Side-chain substitutions in a nanobody against a DUF2867 protein

The target is a DUF2867 domain-containing protein from Gammaproteobacteria. The site combines a loop and helix near its N-terminus with a patch of strands and loops from the middle of the chain. All structures here are model-generated, and every effect on binding is predicted by scoring them rather than measured.

Target sequence: MTLPSQSGIHSLSKDAYFFDSYSTTIPYRNQSALDVYFVLVKETPSWVNRLMALRNQIVSYLGLKNLGHMADIDVHKPSTAYQVGDKVGIFSIYAVSHQEIILEDRDKHLDVRVSFFVEPDGETATVHASTVVQVKNWLGKLYMFFVAPVHKVIVPTSLKKLQYAENQR

Starting nanobody: EVQLVESGGGVVQPGGSLRLSCAASGFTLSNYFNYWYRQAAGIERELIASIIPHGVANYVDSVKGRFTISRDNSENTMYLQMNSLRAEDTGLYYCATDLRTKYDSRPVWGQGTLVTVSS

Computed backbone of the complex, before any changes:
Amino acid sequence: MTLPSQSGIHSLSKDAYFFDSYSTTIPYRNQSALDVYFVLVKETPSWVNRLMALRNQIVSYLGLKNLGHMADIDVHKPSTAYQVGDKVGIFSIYAVSHQEIILEDRDKHLDVRVSFFVEPDGETATVHASTVVQVKNWLGKLYMFFVAPVHKVIVPTSLKKLQYAENQR
Amino acid sequence: EVQLVESGGGVVQPGGSLRLSCAASGFTLSNYFNYWYRQAAGIERELIASIIPHGVANYVDSVKGRFTISRDNSENTMYLQMNSLRAEDTGLYYCATDLRTKYDSRPVWGQGTLVTVSS
């Protein structure tokens, strides 16, 4: 398993504690990576939101920050108005282009970076969802031990939901 | 009003080095994804290196360990240090920046600077 070589976070996987990448194919209508991310967040299943609520409750005891809700997005702000450092749901923008959005969440135990990279091929595009985690201490390792199996279910499921939603447009 | 200008190309022997520059005007280079592409005669442009706003660099395998992309934010200029040059590195080198618009996904390109590696 490797990250897409053209992704801006590809080199970060060398020293990562955890990394993965999943992909799906969607119809391409010149949508940006951030547009794709907004659809993905909108289609987030309710069970994922409930897991995030449980996570937030537990992490208050461990000194990790409450991330809020994944759908906490300003629907009136156009995708082209987002810049590095802006919040998008539970993440902040680490880097952004038309084809790739890199999101991050950093705290004292670990750094998470997530990339959505849209790779057009004519009338379709491959959407790559890649994750790189760098841990800072043993609590970060412990958190990842429990979260990684759930993450490996959530990301492919979300990409299937994204693909379904994009096919209906 | 927005512009990228490459410089630093020339003729060099195999094993030699060159440093290419890409000066940006009309926008702040460090806010965007920046790229170096090259084009050899008769083939399409190929991406060879990229650098994102936080300075993380990525390279294709054919140039890893030989080329280094960097950026000087105070000069609004990007660089490509090319070492251990080979004949197959000959071509036009372009810089590009994805300025990101919802309605136009094409990058801004420079004019290109020629690199010739020959004995």

Numbering runs sequentially along each chain, without an antibody scheme. At the start, the nanobody's CDR1 residue F33 rests on target A95, V96, S97, E100 and I102. CDR2 meets the target around S11 and Y94, while CDR3 reaches S97, H98 and the stretch around T80. Each variant is made from, and compared with, the best design so far, called the parent sequence.

The first variant is N58→D in CDR2, and predicted binding is much weaker. The asparagine hydrogen-bonds to target S11 and to the backbone of G8 and S11. Aspartate has nearly the same shape, but its side chain is charged and cannot donate a hydrogen bond, which may explain why no reliable binding pose emerges.

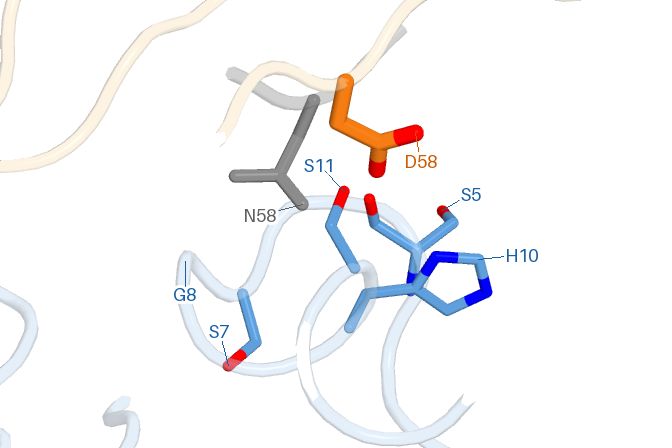
N58→D, with the old side chain in gray, the new one in orange and target residues, including G8 and S11, in blue. The close-ups each come from a single predicted structure, whose polar contacts are dashed; the description keeps to bonds found in a majority of the models.

With T101→E in CDR3, predicted binding is stronger. The threonine only grazes target T80, the glutamate has no lasting partner, and neighboring binder R100 stops packing against T80. These contacts do not explain the gain. This variant becomes the parent sequence.

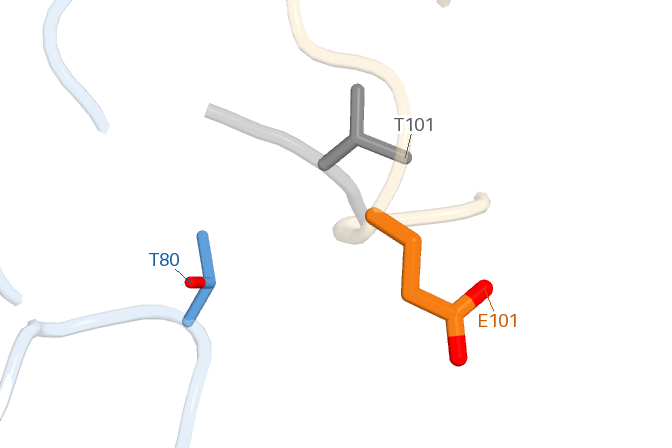
T101→E beside target T80.

Y59→F + D104→T is far inferior by the score. In the parent, CDR2's Y59 makes no consistent contact and CDR3's D104 merely brushes target N30. Removing a hydroxyl and a charge leaves the complex uncertain, perhaps by altering the binder's loops, but neither substitution can be singled out.

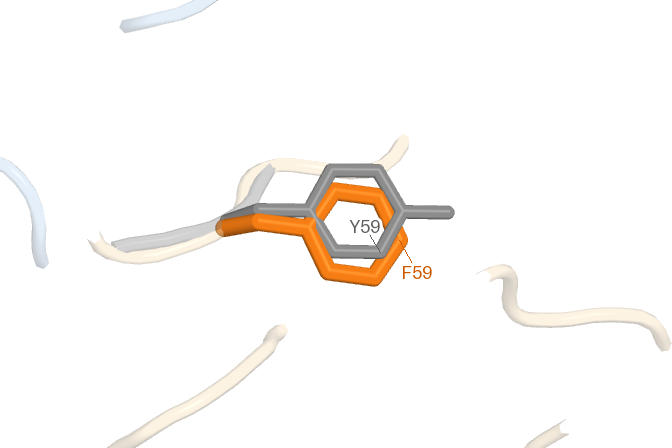
Y59→F overlaid on the parent's pose, with no target residue near enough to draw.

For Y59→H + D98→L, predicted binding is much weaker. Binder D98, in CDR3, lies against target S97 and H98 and hydrogen-bonds to S97 and the backbone of H98 and Q99. A leucine side chain cannot make those bonds. That is a plausible reason the variant lacks a convincing pose, although the change at 59 may contribute.

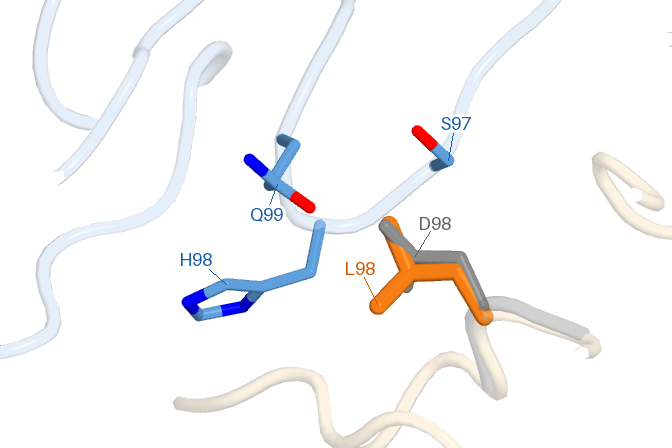
D98→L overlaid on the parent's pose near target S97, H98 and Q99.

K102→R, in CDR3, makes predicted binding much weaker. The lysine has no steady contact with the target and arginine keeps its positive charge, yet the nanobody can no longer be placed with confidence. The contacts offer no explanation.

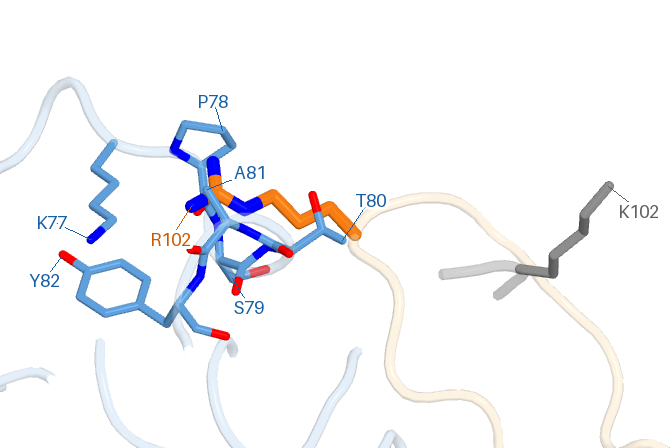
K102→R overlaid on the parent's pose beside target K77 through Y82.

The combination A57→T + R100→Y + K102→R + R106→K is superior by the score. In CDR2, T57 keeps the hydrogen bond to target S11, which comes from the binder's backbone. In CDR3, R100 had bonded to the backbone of target S79 and Y82 and lain against V96 and S97. Tyrosine keeps the S79 bond and extends the packing to target T80 and H98, suggesting that a ring tipped with a hydroxyl suits this surface. Binder positions 102 and 106 have no regular partners before or after.

Elsewhere, binder V56 gains contact with target Y94, while binder N58 loses its packing against target G8 and binder D98 its bond to target S97. This variant alone cannot assign credit, but it shows that K102→R can be tolerated in a different context. All four substitutions enter the parent sequence.

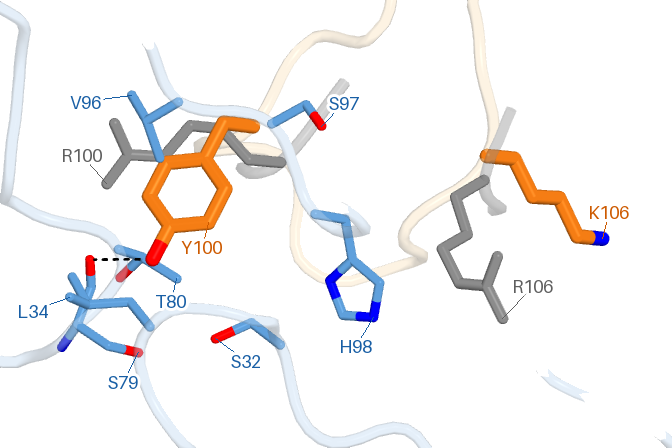
R100→Y + R106→K, with target residues including S79, T80, V96, S97 and H98.

Next is H54→A + Y100→F, for which predicted binding is much weaker. CDR2's H54 leans on target Y94 and hydrogen-bonds to its backbone. Alanine removes that ring, while phenylalanine at 100 lacks the hydroxyl that probably bonds to target S79. Either loss could account for the absence of a dependable pose.

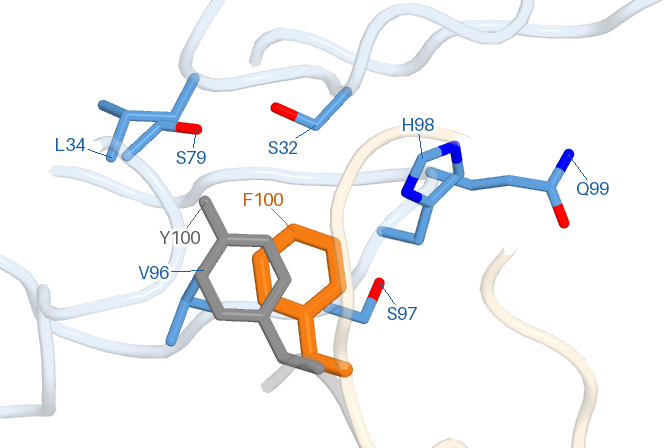
Y100→F overlaid on the parent's pose near target S79, V96, S97 and H98.

D98→P proves far inferior by the score. The parent's aspartate touches target S97 and bonds to the backbone of H98, whereas the proline variant settles into no clear arrangement. Proline restricts the backbone and, like the earlier leucine, has no polar side chain, so both results fit a need for hydrogen bonding to this target loop.

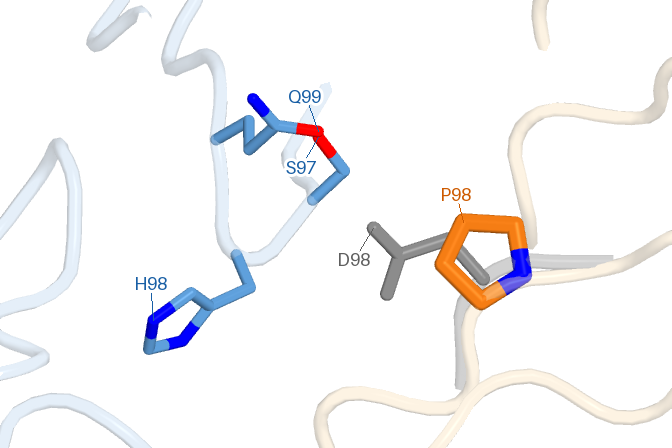
D98→P overlaid on the parent's pose beside target S97, H98 and Q99.

With H54→L, predicted binding is much weaker. Leucine offers hydrophobic bulk to target Y94 but cannot reproduce histidine's hydrogen bond to its backbone. No trustworthy complex results, suggesting that bulk alone is insufficient.

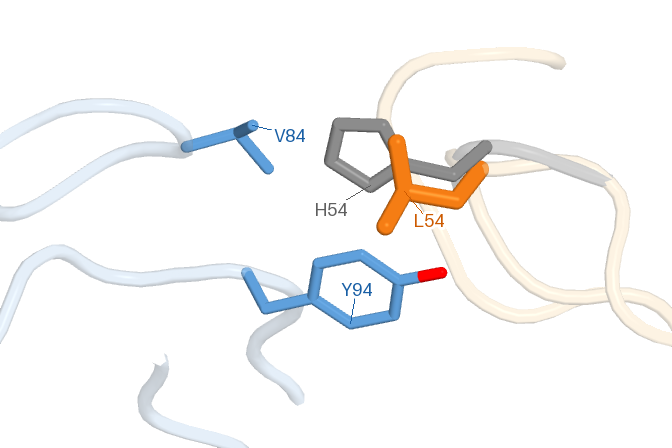
H54→L overlaid on the parent's pose near target V84 and Y94.

At the same position, H54→N is far inferior by the score. Asparagine can donate a hydrogen bond, but it is shorter and has no ring to set against target Y94, and the pose is again unresolved. Taken with alanine and leucine, it suggests that histidine's shape and polarity matter together.

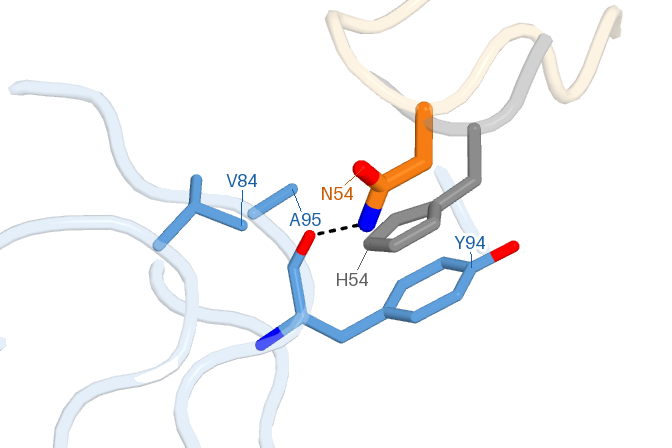
H54→N with target V84, Y94 and A95.

I52→L + V56→T + T57→A + Y100→R gives much weaker predicted binding. In the parent's CDR2, I52 touches target G8 and V56 sits against target L12 and Y94. The variant reshapes the first side chain, makes the second more polar and returns 57 and 100 to their starting residues. Poorer packing could explain its uncertain placement, but the effects cannot be separated here.

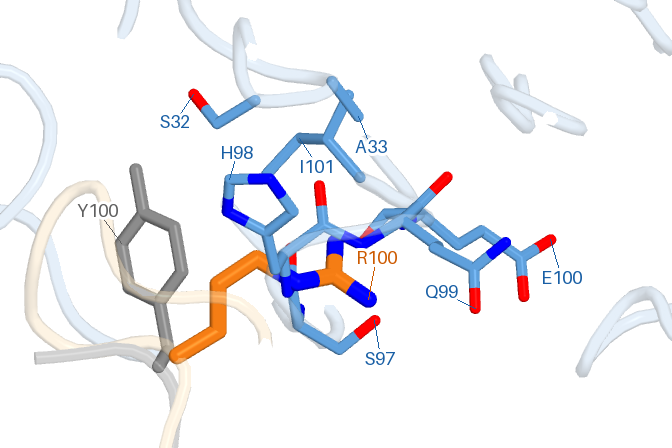
Y100→R overlaid on the parent's pose, with target residues including S97, H98 and Q99.

By the score, N58→Y + S105→D is far inferior. A large ring replaces the compact amide that bonds to target G8 and S11, and a charge replaces the CDR3 serine resting on target H98. No credible pose remains. Crowding at 58 is one possible cause, though the aspartate may also matter.

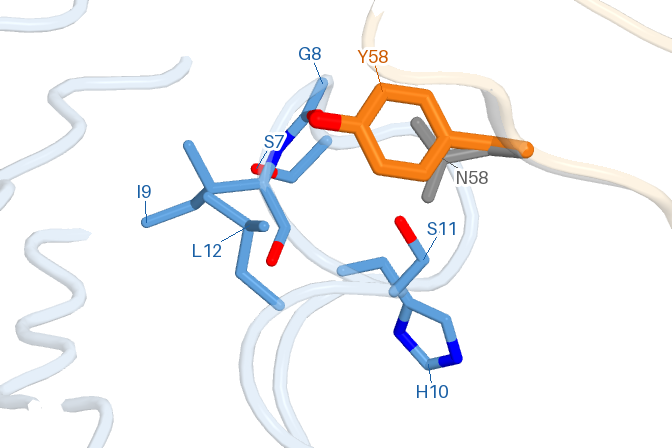
N58→Y overlaid on the parent's pose beside target S7 through L12.

N58→S on its own leaves predicted binding much weaker. Serine is polar but probably too short to bridge target G8 and S11 as asparagine does, and the complex is poorly defined. Aspartate, tyrosine and serine together point to a preference for the amide's reach and bonding pattern.

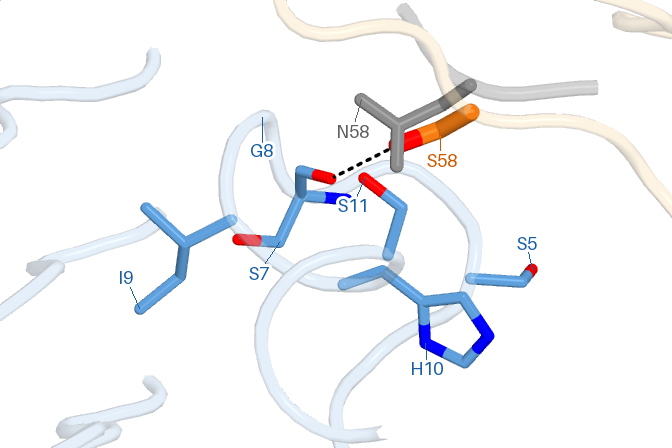
N58→S with target residues including G8 and S11.

When Y100→R is made alone, predicted binding is much weaker. The tyrosine had bonded to the backbone of target S79 and covered T80, V96, S97 and H98, and without it there is no assured pose. This isolates tyrosine's value in the current parent. Arginine did engage the site in earlier designs, so the size of the penalty probably depends on the surrounding sequence.

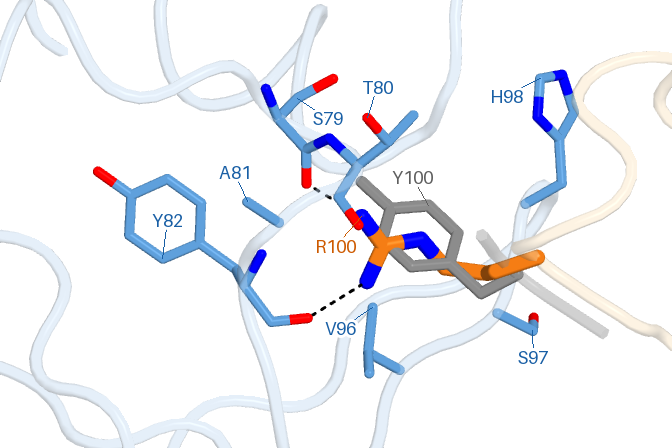
Y100→R among target residues including S79, T80, Y82, V96 and S97.

Y103→D + K106→R, both in CDR3, yields stronger predicted binding. Neither position holds a steady contact before or after, though binder I52 now also rests on target A95. An indirect effect on loop shape or charge is possible, but the contacts do not identify the cause. Both substitutions are kept.

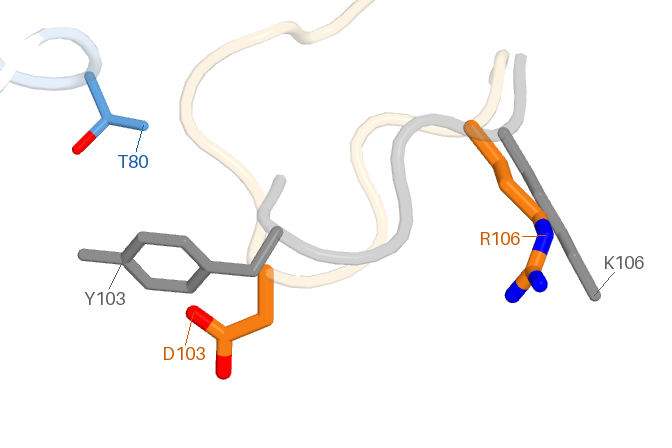
Y103→D + K106→R, shown with target T80.

That variant is the best of the series and is far superior to the start by the score, with a confidently predicted interface. It carries A57→T + R100→Y + T101→E + K102→R + Y103→D, position 106 having returned to arginine.

Final nanobody: EVQLVESGGGVVQPGGSLRLSCAASGFTLSNYFNYWYRQAAGIERELIASIIPHGVTNYVDSVKGRFTISRDNSENTMYLQMNSLRAEDTGLYYCATDLYERDDSRPVWGQGTLVTVSS

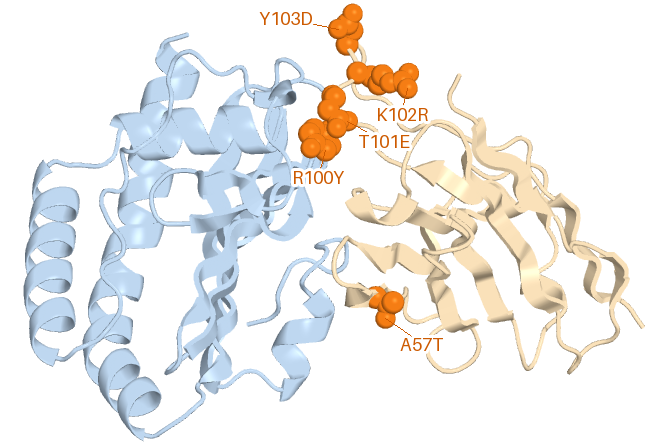
The whole final complex, with the target in pale blue, the binder in pale orange and side chains that differ from the start as orange spheres.

For this target, the predictions favor polar side chains that fit its exposed backbone: binder N58 at target G8 and S11, binder H54 at target Y94, and binder D98 at target H98. They also favor tyrosine at binder position 100, which in the final model lies against target V96 and S97 and bonds to the backbone of Y82. Hydrophobic binder residues F33, I52, P53 and V56 supply packing, much of it around target Y94 and A95, although none is tested alone.

The predictions disfavor replacing N58, H54 or D98 with the residues tried here, even near matches, and returning Y100 to arginine. Acidic residues at binder positions 101 and 103 appear in the favored variants without steady contacts of their own. Positions outside the direct interface can therefore shift predicted binding, and are best judged in the sequence that will carry them.